# Shaping a nanobody against a Lactococcus FtsK/SpoIIIE protein

The target is a putative cell division protein of the FtsK/SpoIIIE family from Lactococcus, possibly just one domain of it.

Target sequence: MKKYNYTPIPLYHNVQWNLTSESCHILLLSPTGGGKSYLTAYLLAMAVKRGHTVYFVDAKNSDFGAIVKKAGIKVASTPEEIIDLLKFMVNKMESTYSEHYENRTIDFGANFSSLNLPAHILIFDEVLAGLHAGDKKQKQEMENLLKQIALKGRMAGFIICLTSQYLLSTDLPQSINSQCQTRIVLGSEVSEELFHIATRHYKKDLGTAYKGGVGRGYAVNPQTGLTYFESPKMVLKGYDYTGLLKKLKGDKHD

The binder is a 115-residue nanobody, numbered sequentially along its chain.

Starting sequence: EVQLVESGGGLVQTGDSLRLSCAASGSVSISAEMAWFRQAPGKQRELVARVILTSITGYADFAKVRFTISRDTAKQTVYLQMSSLRPEDTAVYYCAVRQNGVNYWGQGTQVTVSS

Here is the predicted structure of the unmutated complex.
Amino acid sequence: MKKYNYTPIPLYHNVQWNLTSESCHILLLSPTGGGKSYLTAYLLAMAVKRGHTVYFVDAKNSDFGAIVKKAGIKVASTPEEIIDLLKFMVNKMESTYSEHYENRTIDFGANFSSLNLPAHILIFDEVLAGLHAGDKKQKQEMENLLKQIALKGRMAGFIICLTSQYLLSTDLPQSINSQCQTRIVLGSEVSEELFHIATRHYKKDLGTAYKGGVGRGYAVNPQTGLTYFESPKMVLKGYDYTGLLKKLKGDKHD
Amino acid sequence: EVQLVESGGGLVQTGDSLRLSCAASGSVSISAEMAWFRQAPGKQRELVARVILTSITGYADFAKVRFTISRDTAKQTVYLQMSSLRPEDTAVYYCAVRQNGVNYWGQGTQVTVSS
């Protein structure tokens, strides 16, 4: 019998990715060269290791997206594919509610982990590129579908991780942005505007010198507040990441 | 912080219907779970019905035919429509909300069903 692991995914010290919490959705911001791809790879691999289902959006048709696809993970790249993937996820979420929650005598407070259901995790890499990959109607449809997952998904285990190199306050609907309570910014050259959008704090409010760099920066969630952050170590160059994912998908969780 | 106020309880006769209401103050997420519980004298508090999102409902076996839970998310209010009431339905009925890992409870409303 396949077993899912719901223990928090360690990130850095007491900063954790807790899939069963209100802070399960992630916003990851990192200018070019800040280390976003390594953290993304770590999040993806750890979710797979825990037995959860991962969906990947690769709006830029990157080498990494091709590597992930070879591992048998559902990858969407074109606007049409992204919309189809998001529709599939919303339908799956609605089916989860109707099949496991509706007309059931279950404990008050039961969620996907107490019902022994896997998480369904969308990693939307370069979210702005994806949202602007098609026309205005397609952008609106992607935003509406993402909003449904962000607002409704937590109890059924439907989770979003959005990444971007840059973000203005108007680039992402507030209904989606506000749901991403785990927020991470990486990089040595992070503007005050990007830092504020990512962490909801100005750099001057840190009370210490800025310590960001490649794979380093700051994280915010309700459990830890604003704290210094270093990405978990992840090797990608010259490494068989597809093979890693296939092994993790075949392993029973311990 | 969430505060819950129940209303609609009272004394009724066997076979009567009664509608309970519970209004929440404060911020209640659409993903929060709302529920009705009841506690009869000398018994443990038990789930009657719960609702998730706008319309995903679940009932205890004793309630699934005779009681209906509904939720108005705009008003942050949950209702319990009770029909074909029996003396064994006599209890204090409590409204509950669960969000962010925290359970919030109302003070309860008495329902008494006479024979």

The target site combines helical residues, including Y97, Y101, K152 and M155, with a loop running from E102 to A110. The nanobody's CDR2 meets the tyrosines, while CDR1, CDR3 and framework residue F37 gather around the target's F108. All structures and binding effects here are computed and would need confirming by experiment.

Mutations always refer to the nanobody, and each variant is built on, and compared with, the best design so far.

## Around the target's F108

The first variant, A35M with I52V, is predicted to be severely damaging. Originally, A35 in CDR1 lies against the target's F108, and I52 in CDR2 against Y101 and M155. The variant cannot be placed reliably, so its contacts are unknown. Methionine may crowd F108, or valine may leave a gap.

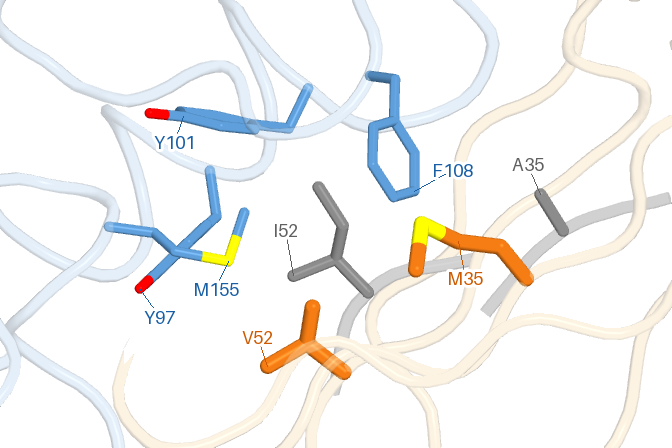
A35M and I52V near the target's Y101, F108 and M155, with old side chains gray, new ones orange and target residues blue. Only one of the repeated predictions is pictured each time, with dashes for its possible hydrogen bonds; the text goes by what most predictions agree on, which may be fewer bonds.

With E33M and R98H, predicted affinity rises, and this becomes the best design so far. M33 in CDR1 gives up glutamate's hydrogen bond to the target's G109 backbone, keeps F108 and adds M155. H98 in CDR3 covers F108 and G109 as arginine did. The binder's I30 also gains the target's L151, while its Y59 loses a hydrogen bond. Less charge may suit this greasy patch, though either mutation could be responsible.

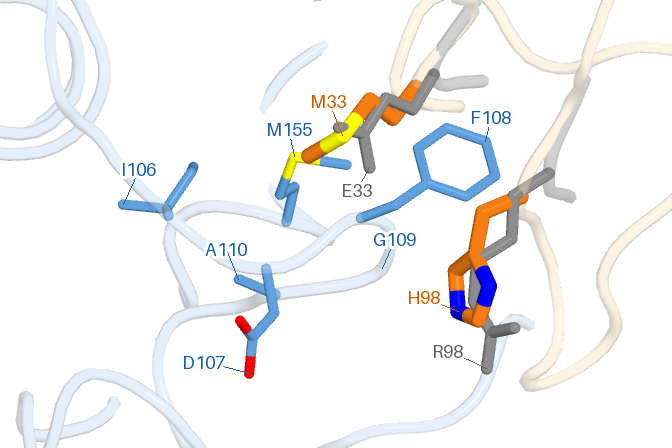
E33M and R98H beside the target's F108, G109 and M155.

## The edges of the site

S55I with V97T ranks far lower. Before and after, position 55 in CDR2 only grazes the target's E102, and position 97 in CDR3 only grazes F108. The binder's M33 even gains contact with I106, so the contacts leave the drop unexplained.

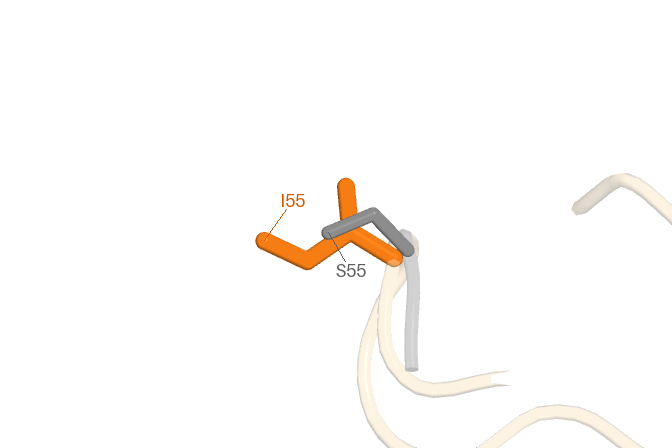
S55I, with no target residue near enough to draw.

I30V and S55N are predicted to be tolerated, with no real gain, so neither is kept. The shorter valine in CDR1 draws back from the target's L151, and asparagine stays as peripheral to E102 as serine was. Close contact with L151 appears dispensable.

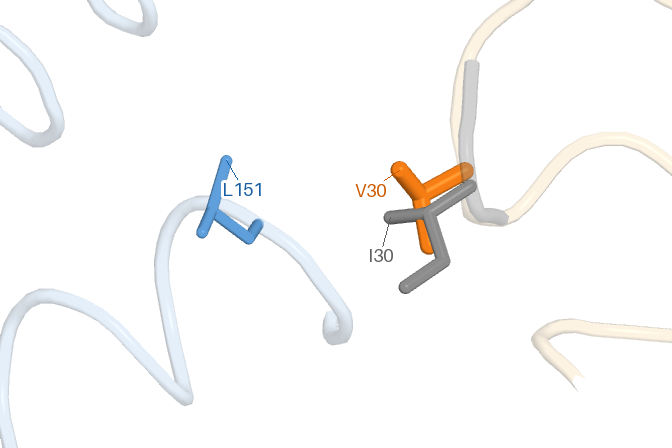
I30V next to the target's L151.

Combining S31G and G58D is expected to hurt badly. S31 in CDR1 had skimmed the target's L151, K152, R154 and M155, and G58 in CDR2 the target's N103. No dependable model of this complex emerges. Adding or removing a glycine changes backbone flexibility, so altered loop shapes are one possible cause.

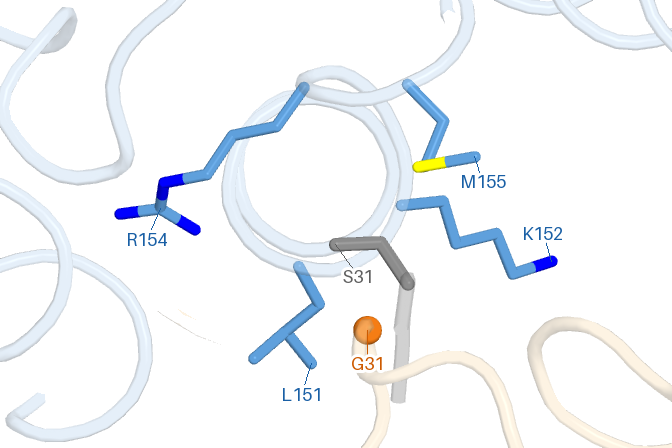
S31G near the target's L151, K152, R154 and M155.

## CDR2 and the target's helices

T57F plus N100H ranks lower. Position 57 in CDR2 keeps its backbone hydrogen bond with the target's N103, but the new ring finds no partner. H100 in CDR3 stays against the target's E22 and adds a hydrogen bond to it. The contacts do not account for the decline.

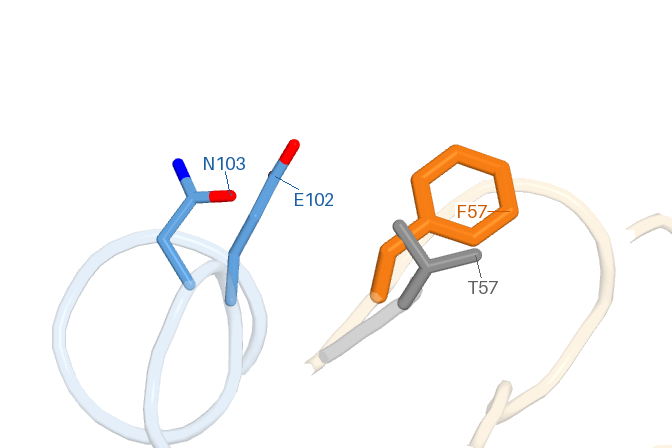
T57F beside the target's E102 and N103.

R50Y and I56W, both in CDR2, are predicted to destabilize the complex greatly. Y50 preserves arginine's hydrogen bonds to the target's Y101 and R104 backbones and its contact with I106. W56 keeps the target's Y97 and E102 but trades Y101 for S98. Tryptophan may be too bulky to nestle against both tyrosines, though losing arginine's charge could also matter.

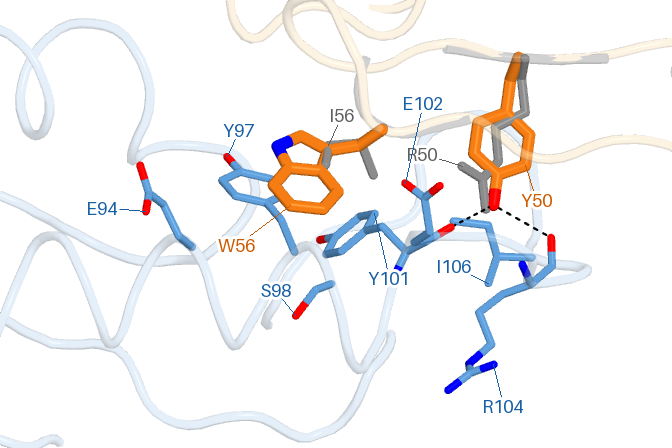
R50Y and I56W among the target's Y97, S98, Y101, E102, R104 and I106.

Predicted affinity falls with I30M and L53Y. M30 has no lasting contact to replace isoleucine's with the target's L151. In CDR2, Y53 hydrogen-bonds to the target's K152 backbone and reaches M155, but abandons leucine's contact with Y97. The binder's S31 gains R154, while its M33 loses M155, suggesting that the larger ring competes for that spot.

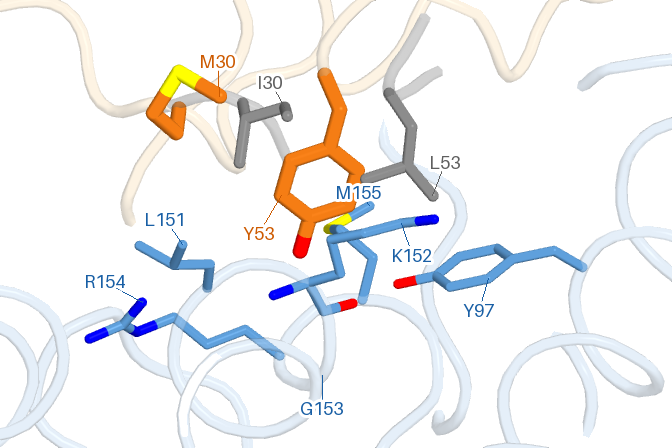
I30M and L53Y near the target's Y97, L151, K152 and M155.

S55Y with I56V is predicted to be advantageous, and both are carried forward. Where serine hardly met the target, Y55 rests against E94 and hydrogen-bonds to E94 and K152. V56 retains isoleucine's contacts with the target's Y97, Y101 and E102. Tyrosine's reach and hydroxyl offer a plausible explanation, although its effect is not separated from valine's.

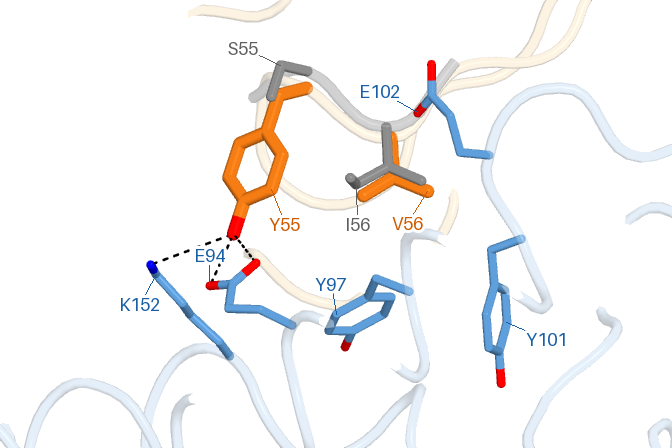
S55Y and I56V with the target's E94, Y97, Y101, E102 and K152.

## CDR1 and its neighbors

I30S and M33Q leave predicted affinity essentially unchanged and are set aside. S30 swaps nonpolar contact with the target's L151 for a hydrogen bond to its backbone, and Q33 touches F108 and M155 as methionine did. The binder's S29 gains a hydrogen bond to E22, while Y55 loses its bond to K152. Polar, uncharged side chains seem acceptable at both positions.

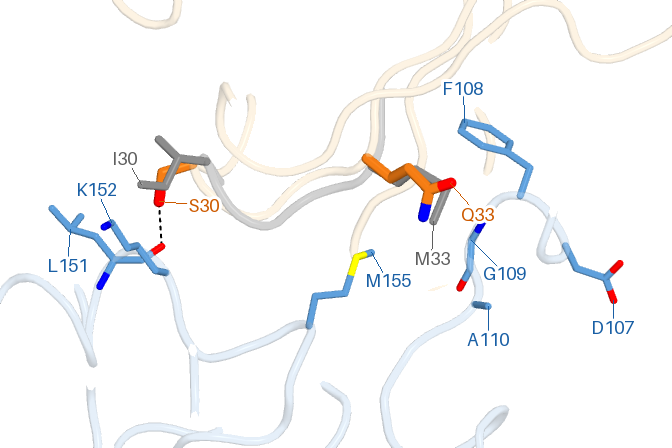
I30S and M33Q near the target's F108, L151 and M155.

The variant with S29M and Y55L ranks much lower. M29 in CDR1 settles against the target's E22 and R154, going beyond serine's glancing contacts. Leucine, however, has no hydroxyl, and tyrosine's links to E94 and K152 vanish. The binder's T57 also loses hydrogen bonding to E102. These polar losses probably outweigh the added packing.

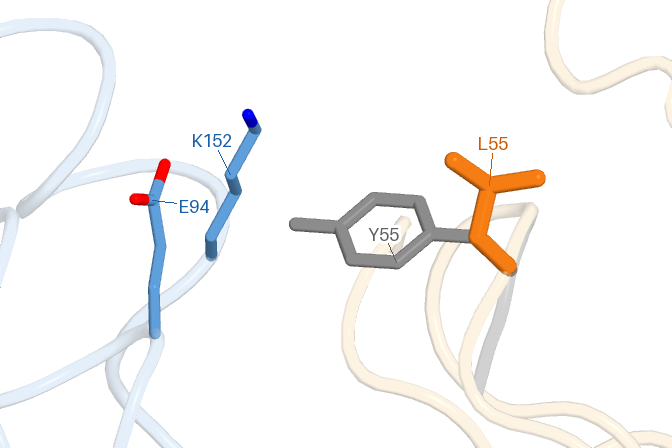
Y55L beside the target's E94 and K152.

S31T and A35G are expected to help, giving a new best design so far. T31 keeps serine's contact with the target's K152 and adds R154. G35 largely withdraws from F108, as does the binder's N103, but the binder's R50 now meets that ring and M33 gains G109. Threonine's extra methyl may fill space, while glycine may let its neighbors close in.

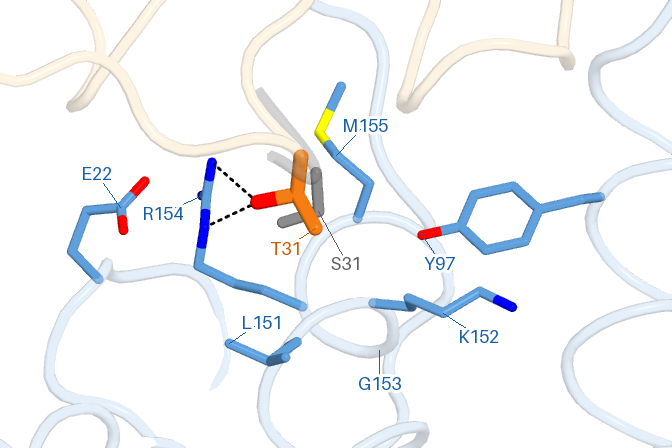
S31T near the target's L151, K152, R154 and M155.

## The CDR2 and CDR3 side chains

V56A with N103D is predicted to be strongly damaging. Alanine keeps the target's Y97 but loses Y101 and E102, and the binder's Y55 drops its hydrogen bond to K152. In CDR3, D103 remains at the fringe of F108, and N100 gains a hydrogen bond to E22. Alanine is probably too small, though the added negative charge may contribute.

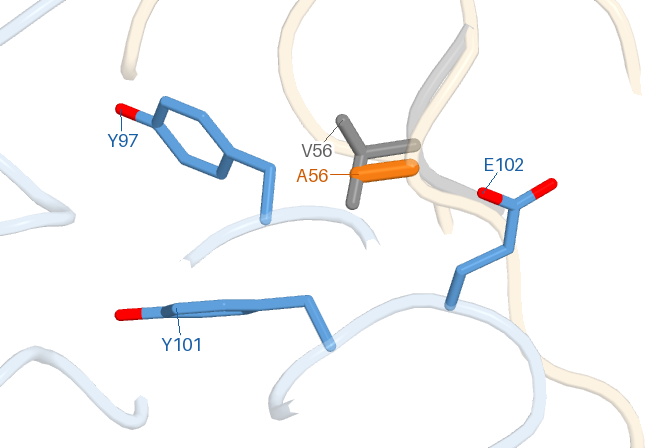
V56A against the target's Y97, Y101 and E102.

Predicted affinity falls sharply with Y55D and H98R. Aspartate loses tyrosine's hydrogen bonds and packing with the target's E94 and K152, and its charge may be unwelcome near E102. The restored arginine covers F108 and G109 as histidine did, although the binder's I30 loses L151 and M33 loses G109. Position 55 is the likelier cause, but the pair cannot be disentangled.

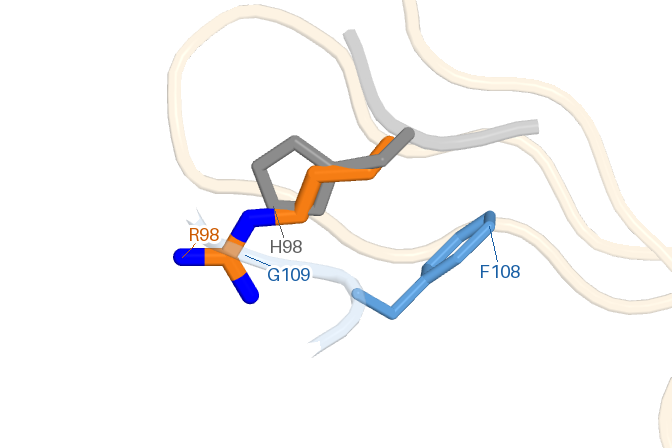
H98R beside the target's F108 and G109.

## The whole interface

The best design overall carries S31T, E33M, A35G, S55Y, I56V and R98H. It ranks far higher than the start, and its interface is predicted with confidence.

Final sequence: EVQLVESGGGLVQTGDSLRLSCAASGSVSITAMMGWFRQAPGKQRELVARVILTYVTGYADFAKVRFTISRDTAKQTVYLQMSSLRPEDTAVYYCAVHQNGVNYWGQGTQVTVSS

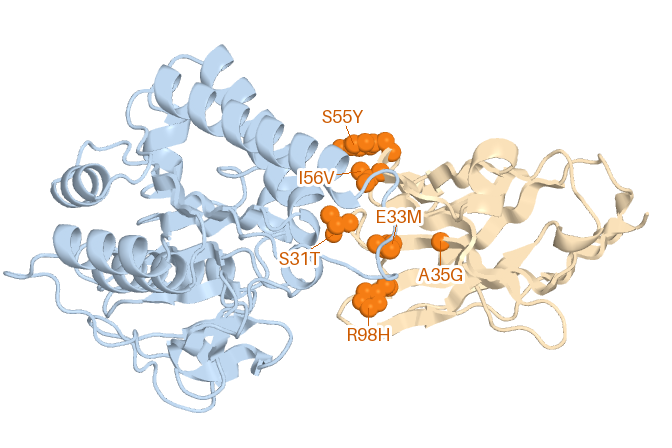
The final complex, with the target pale blue, the binder pale orange and side chains that differ from the start as orange spheres.

Because mutations came in pairs, preferences at single positions remain inferences. The predictions favor enclosing the target's F108 with binder residues M33, F37, R50, A96 and H98, with a long, uncharged side chain at 33 and a very small one at 35. Along the target's Y97 and Y101, they favor medium-sized aliphatic residues: I52, L53 and valine or isoleucine at 56. Binder R50 and T57 supply hydrogen bonds to the target's backbone, while Y55 bridges E94 and K152, and T31 meets K152 and R154. Position 30 is more forgiving.

The predictions argue against bulk at binder positions 35 and 53, tryptophan or alanine at 56, and replacing Y55 with a side chain that cannot reach and hydrogen-bond to its charged partners.